# Mutating a minibinder against an actinomycete ester cyclase

The starting design is a helical minibinder of 76 residues, modelled against an ester cyclase from Actinomycetes. The target sequence may represent only one domain of the protein.

Target: MDPRELVHRYIEILQTGAFDQLDKILAPDVYDHVGQQSGIQWWKDILSKLADGFSDTRTTIEHVLVDGEHVAVHLTVTGRQTGRFLPQLGPVEPSGKPFSWTHIHIFRVRDGLLAEHWAVRDDIGLAKQVGALPS

Starting design: SKEEEEKKKEREELMKKSEELAEKVLEKIKKKGLYKYLKILKSDTDAALAVVKKPKIQELVLKFYYQQLKKLYKLV

A model of the two together, with the target as the first chain:
């Protein structure tokens, strides 16, 4: 699958919650450099924790840029912080506050599947918006 | 090309500015207990920059890093 198609498919799966479809786009041994963990089940577990922390989420893709076997995705997630535990920040009381949270994701594509992942995320901005850090 | 050389110099200067700001942030953060944000930000940024080669992607990641450092500096 083309790198741009893989990225769009990934975002679609996140939006619909159809996590059983991740097996079609992730390598079985997919490695996340951010979490320093591998495997599709670990990935599904992290996405479930994300769903527990936020509601009304929407993802806007700002850029998709291909670099050889890598693809970079610049995106913004909006939603409301309605859960008690945020995977990036840990225990945070539900604030009900809206947030805007910009990420850059980098994937390595191997044999038409997403095989490795890097990311930088605006966790400082998220923490400020939900009241976990001062404004 | 000449344009590419100018852009390379711009990225090098941005990296230098980021390193200087990160040192200032590190010094102040040790006093405030916010070290985890700088550590994670730096580690994730270094890993991303190590794998991307296109100047536009490197520029995107570097600008993001500098913006995050500025946000963190304001907290400390």

The binder lays helices 2 and 3 across a sheet of the target. In helix 3, L60, V61 and F64 gather around target I104, while Q68 and K71 make polar contacts with target D122. Binder Y37, L72 and L75 reach a neighboring helix and loop, around target I124, K128 and L133. At the other end, the loop between the binder helices hydrogen bonds to target D67.

All structures and binding effects here are computed, not measured. Each mutant is compared with the parent sequence, meaning the best design so far.

## D44W, T45I and K53E

Predicted binding is essentially unchanged. In helix 2, D44 and T45 only graze the target, whereas W44 rests on target V34, V120 and R121, and I45 on V120. In the loop, E53 keeps the backbone hydrogen bond to target D67, which needs no particular side chain. The added hydrophobic contact brings no net gain, and the parent sequence stays.

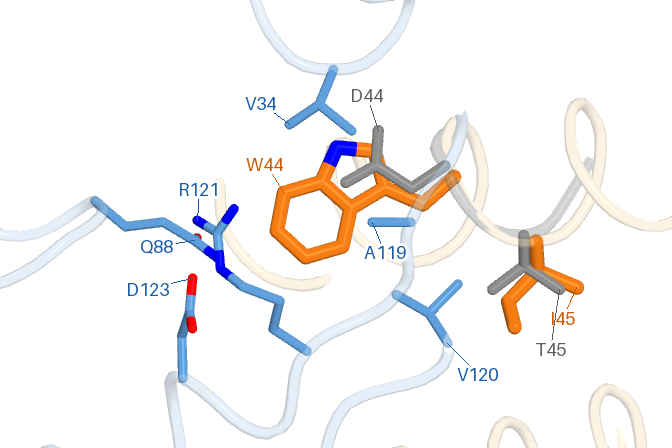
D44W and T45I near target V34, V120 and R121, with old side chains in gray, new ones in orange and target residues in blue. Throughout, dashed lines are the polar contacts of just the one model drawn; the discussion ignores those that don't recur across predictions.

## V52A, L72Q and L75F

The modelled interface deteriorates. Shortening loop residue V52 gives up most of its contact with target I106. In helix 3, Q72 still meets target I124 and adds a hydrogen bond to K128, but F75 loses the leucine's packing against target K128 and P134. Binder Q68 also loses its bond to target D122. Poorer nonpolar packing may outweigh the new bond, and the mutant is dropped.

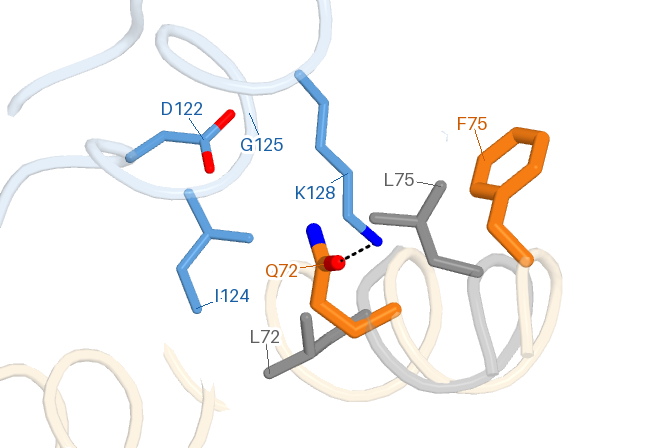
L75F and L72Q near target I124 and K128, with the old binder laid onto the new pose.

## A47I, V61R and Q68K

Predicted affinity decreases sharply. I47 in helix 2 gains contact with target V34, A119 and V120. In helix 3, R61 moves from target I104 to I106, and K68 trades target D122 for a salt bridge with D123 and a hydrogen bond to the R121 backbone.

The pose shifts, breaking the contacts of binder Y37 with target I124 and binder V52 with target I106. A long, charged arginine probably suits this hydrophobic patch poorly, though its effect is not isolated. None of the mutations is kept.

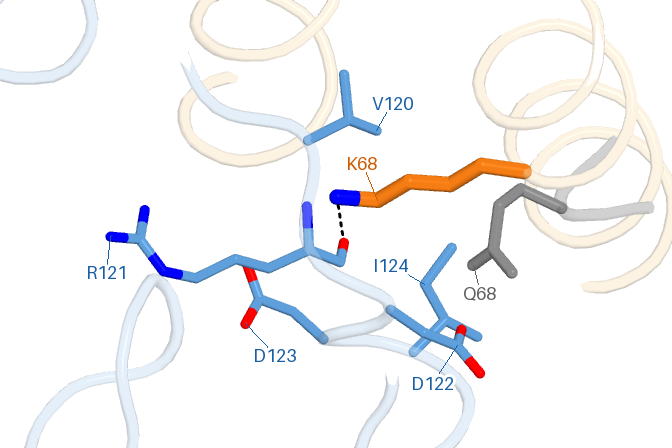
Q68K beside target R121, D122 and D123.

## Y37M, D44Q and A48Q

This set of helix 2 mutations is computed to be favorable. M37 retains the tyrosine's contacts with target I124 and L133, and the uncharged Q44 settles against target V120. Where A48 hardly reaches the sheet, Q48 hydrogen bonds to the backbone of target I104 and lies against I106, A119 and V120.

Filling that space while satisfying a backbone polar group is a plausible source of the gain, although the other mutations may contribute. The mutant becomes the parent sequence.

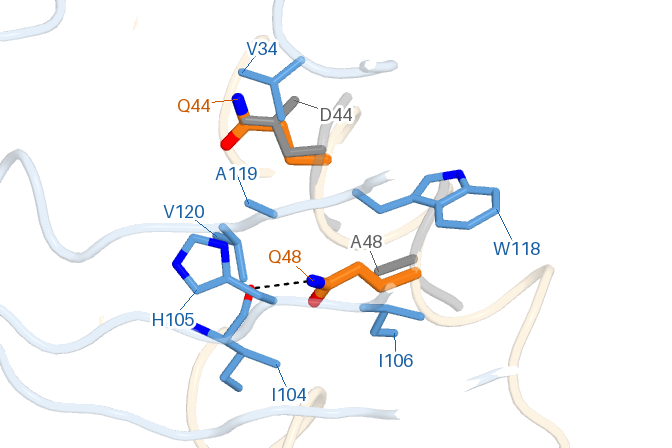
A48Q and D44Q near target I104, I106, A119 and V120.

## K53F and K56E

Predicted affinity stays about level. F53 preserves the loop's backbone hydrogen bond to target D67, and E56 in helix 3 leans on target L65 as the lysine does. Neither contact relies on a positive charge, which may explain the tolerance. The parent sequence is retained.

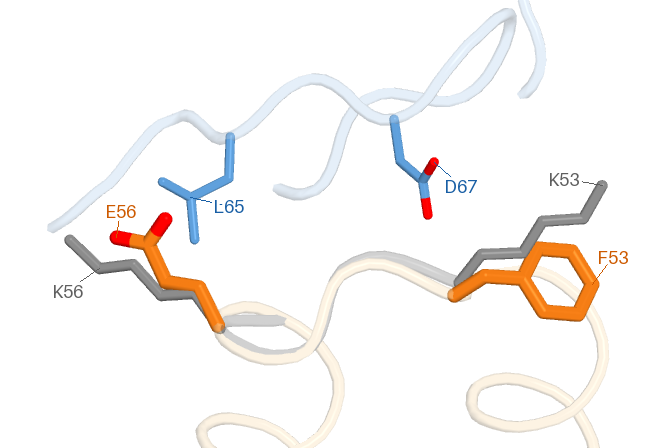
K53F and K56E beside target L65 and D67.

## G33I and K54N

The modelled interface improves. G33 in helix 2 has no lasting contact, while I33 reaches target L89. In the loop, N54 stays against target D67 but gives up the lysine's hydrogen bonds to target V66 and D67. Binder K53 loses its backbone bond too.

Elsewhere, binder L34 gains target L133, and M37 gains target Q88 and D123. Better seating of this end of helix 2 may more than offset the lost bonds. Both mutations are carried forward.

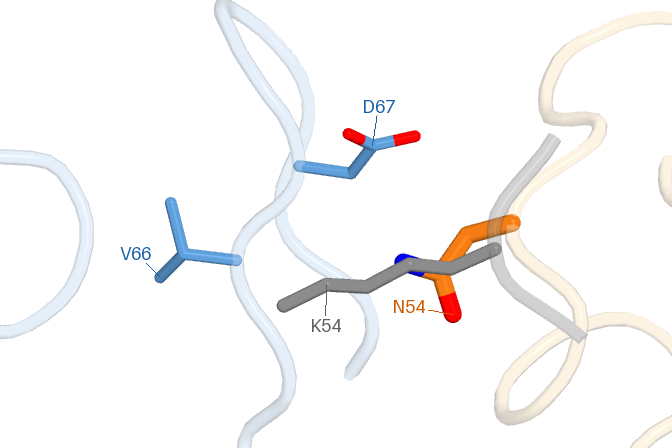
K54N next to target V66 and D67.

## K36H, Q48R and Q68N

This combination is computed to be strongly unfavorable. Position 36 in helix 2 only brushes target Q88 with either side chain. R48 touches more of the sheet, including target W118, but loses the hydrogen bond to the target I104 backbone. The shorter N68 no longer bonds to target D122, and binder V61 comes off target I104.

Placing a charge against the largely nonpolar sheet, without the backbone bond, is a likely cost. The mutant is set aside.

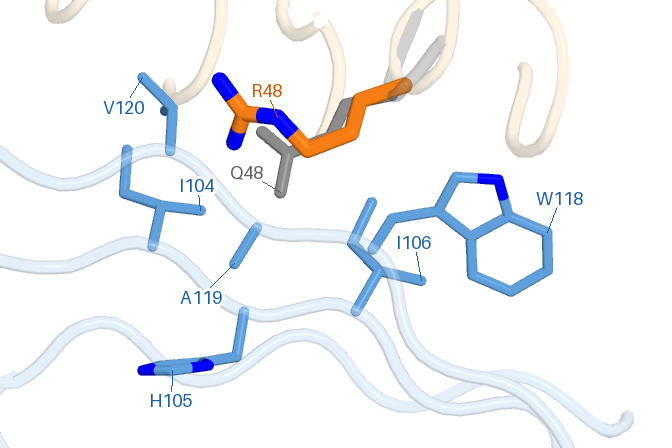
Q48R against target I104, I106, W118 and V120.

## I57V and Q68T

Predicted binding is about the same. In helix 3, V57 covers target L65 and A72 just as isoleucine does. T68 loses the hydrogen bond to target D122 and is left with only glancing contact. That bond therefore seems dispensable, making its loss a weak explanation for the earlier declines. The parent sequence does not change.

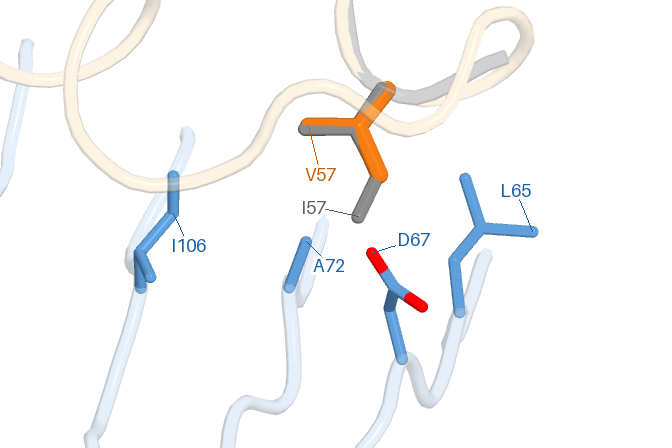
I57V near target L65 and A72.

## Q44I and V61N

Predicted binding is reduced. I44 adds target A119 to its contact with V120, but N61 largely withdraws from target I104. Binder L34 and M37 also lose target L133, and binder I40 loses target Q88. As with arginine, a polar side chain at 61 seems a poor partner for the target's isoleucines, though the disturbance along helix 2 could matter too. Neither mutation is adopted.

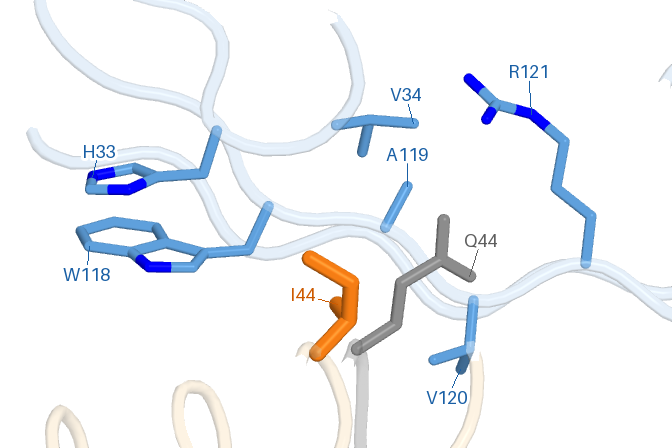
Q44I near target V34, A119 and V120.

## Q48H, I57V and L75M

Predicted affinity increases. H48 keeps the hydrogen bond to the target I104 backbone, and its ring extends the packing to target I104, W118 and V120 alongside I106 and A119. V57 again preserves the contacts with target L65 and A72. At the end of helix 3, M75 holds target K128 and exchanges P134 for L133.

Histidine offers both a flat packing surface and a polar nitrogen, which appears to suit this site, but methionine may share the credit. All three mutations enter the parent sequence.

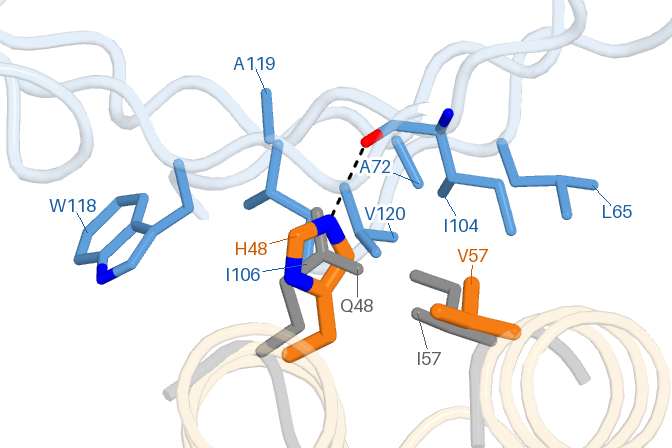
Q48H and I57V over target L65, A72, I104, I106 and W118.

## K30E, H48F and K71N

The mutant is computed to be unfavorable. Binder loop position 30 stays clear of the target. F48 covers the same surface as histidine and adds target H105, but its ring cannot hydrogen bond to the I104 backbone. In helix 3, N71 gives up the salt bridge to target D122. Either polar loss could account for the decline, and the parent sequence stands.

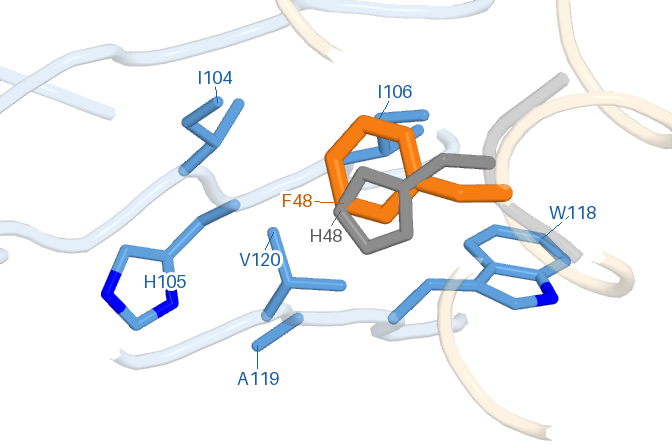
H48F against target I104, H105, I106 and W118.

## Q44M, L60W and M75F

The modelled interface deteriorates markedly. M44 leaves target V120 for H33, V34 and A119. In helix 3, W60 spreads beyond target H74 and I104 to H63, L65 and A72, and F75 swaps target L133 for P134.

Binder L34 and M37 lose target L133 as well, and binder I40 loses target Q88. The bulkier side chains may gain local contact at the expense of the overall fit. The mutant is discarded.

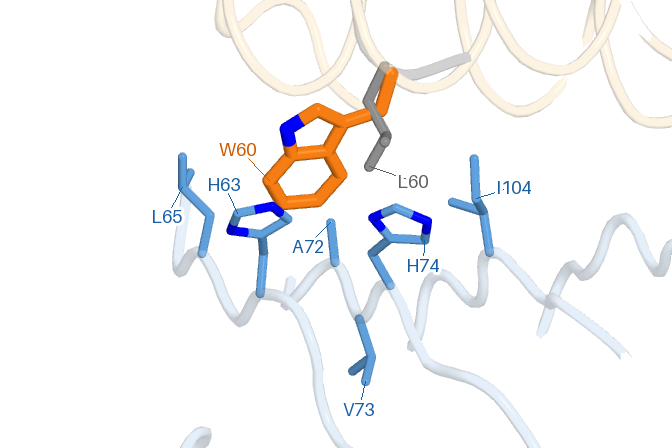
L60W among target H63, L65, A72, H74 and I104.

## V52N and M75W

Predicted binding is greatly reduced. V52 sits against target D67, H70 and I106, all of which N52 merely skims. W75 keeps target K128 and L133 and adds both packing and a hydrogen bond to the backbone of P134.

Since position 75 gains contacts, the loss of valine is the more visible cause, in line with the V52A mutant. However, the mutants carrying F75 also fare poorly, so the ring is not cleared. Neither mutation is kept.

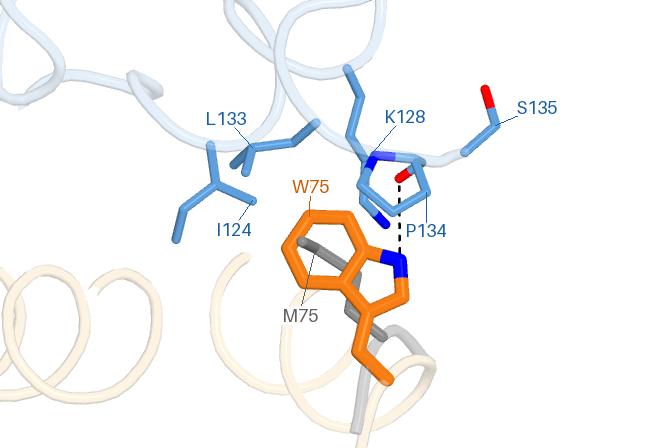
M75W beside target K128, L133 and P134.

## M37Y and V51W

Predicted affinity decreases. Y37 hydrogen bonds to the backbone of target R121 and keeps D123 and I124, but loses Q88 and L133. Further along helix 2, W51 reaches only the valine's partners, target H70 and W118. Binder L34, I40 and Q44 also lose their existing contacts, suggesting that the larger rings unsettle the helix. The parent sequence remains in place.

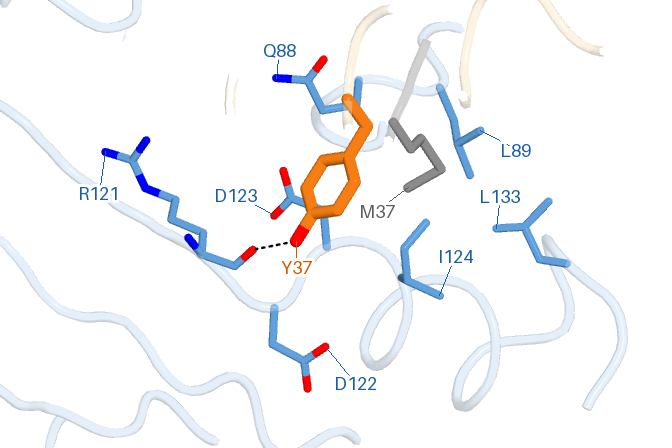
M37Y near target R121, D123 and I124.

## M37Y and H48A

Restoring these two starting residues is computed to be unfavorable. This time Y37 keeps all the methionine's contacts and adds target L89, although binder L34 again loses target L133. A48 gives up the bond to the target I104 backbone and nearly all the histidine's packing. The emptied site is the clearest explanation, but tyrosine may contribute. M37 and H48 stay.

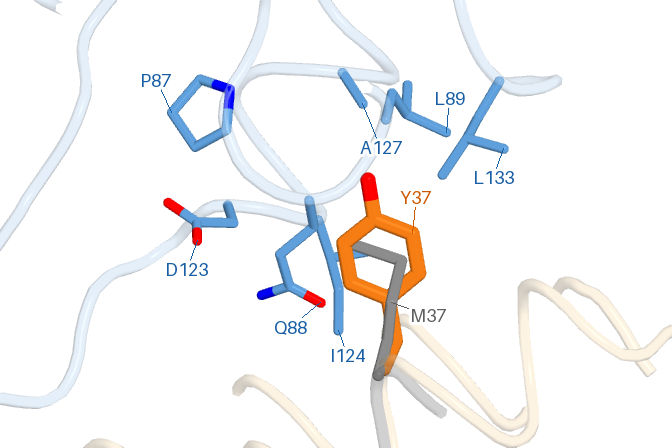
M37Y among target Q88, L89, D123, I124 and L133.

## L34M, A47G and L72I

The modelled interface deteriorates. M34 in helix 2 still meets target L133, and I72 in helix 3 still meets target I124. G47 loses only a faint touch on target W118, and binder M37 slips off target L133. These modest contact changes do not clearly explain the result, though glycine generally weakens helices. The mutant is not carried forward.

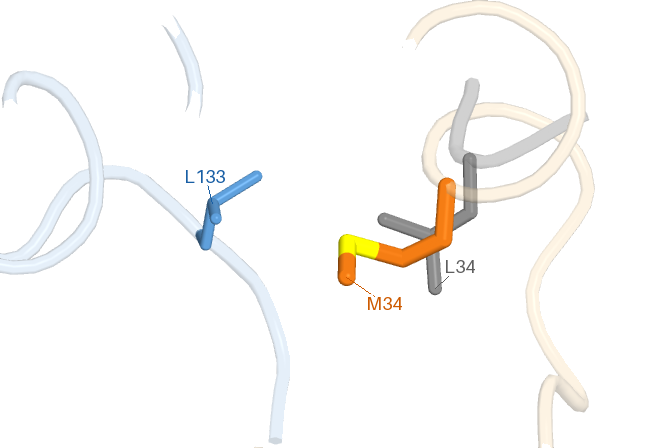
L34M next to target L133.

## I40E, F64Y and L72F

Predicted binding is reduced. E40 in helix 2 keeps target Q88, and F72 keeps target I124. In helix 3, Y64 adds hydrogen bonds to the backbone of target T102 and D122 but stops packing against R121 and D122. Binder L34 loses target L133. The new bonds may not repay the cost of removing a hydroxyl from water, though any of the mutations could be responsible. The parent sequence is kept.

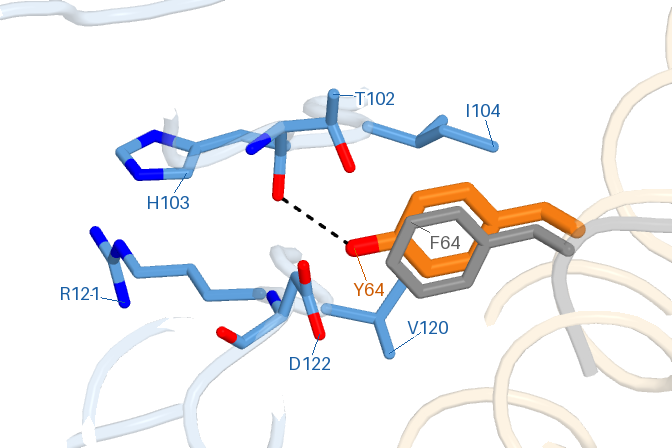
F64Y among target T102, I104, V120 and D122.

## The resulting design and what the target favors

The best design is the one produced by Q48H, I57V and L75M. Relative to the start, it carries G33I, Y37M, D44Q, A48H, K54N, I57V and L75M. Its predicted binding is greatly improved, and its interface is modelled with confidence.

Final design: SKEEEEKKKEREELMKKSEELAEKVLEKIKKKILYKMLKILKSQTDAHLAVVKNPKVQELVLKFYYQQLKKLYKMV

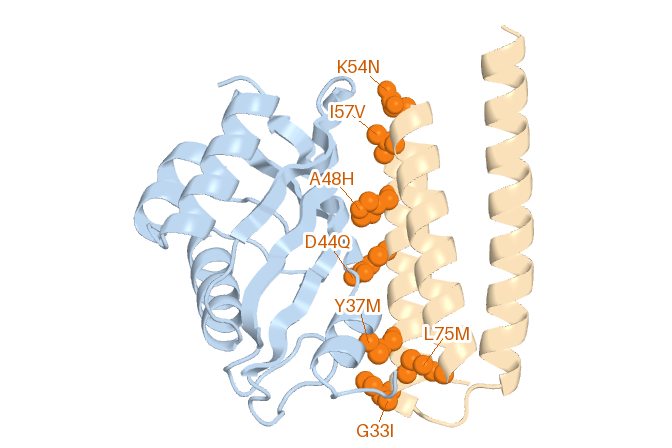
The final complex, with the target in pale blue, the binder in pale orange and side chains that differ from the start as orange spheres.

The predictions favor a mostly nonpolar surface over the target's sheet, with a well-placed hydrogen bond at binder position 48. Histidine or glutamine there both packs and bonds to the backbone of target I104, while mutants with arginine, phenylalanine or a return to alanine fall behind. Around it, binder L60, V61 and F64 cover target I104, V52 covers target I106, and V51 meets target H70 and W118. Valine or isoleucine serves at 57.

Toward target I124 and L133, the predictions favor aliphatic side chains at binder L34, M37, L72 and M75. Binder K71 supplies a salt bridge to target D122 that is probably worth keeping. The Q68 hydrogen bond appears optional, and positions 53 and 56 tolerate a change of charge.

The changes to avoid are polar residues at 52 or 61, alanine at 52, and aromatic rings at 51, 60 or 75. These lessons come from combined mutations, so each is an inference. Across the series, extra contacts or hydrogen bonds do not reliably raise predicted affinity, particularly when existing packing is lost elsewhere.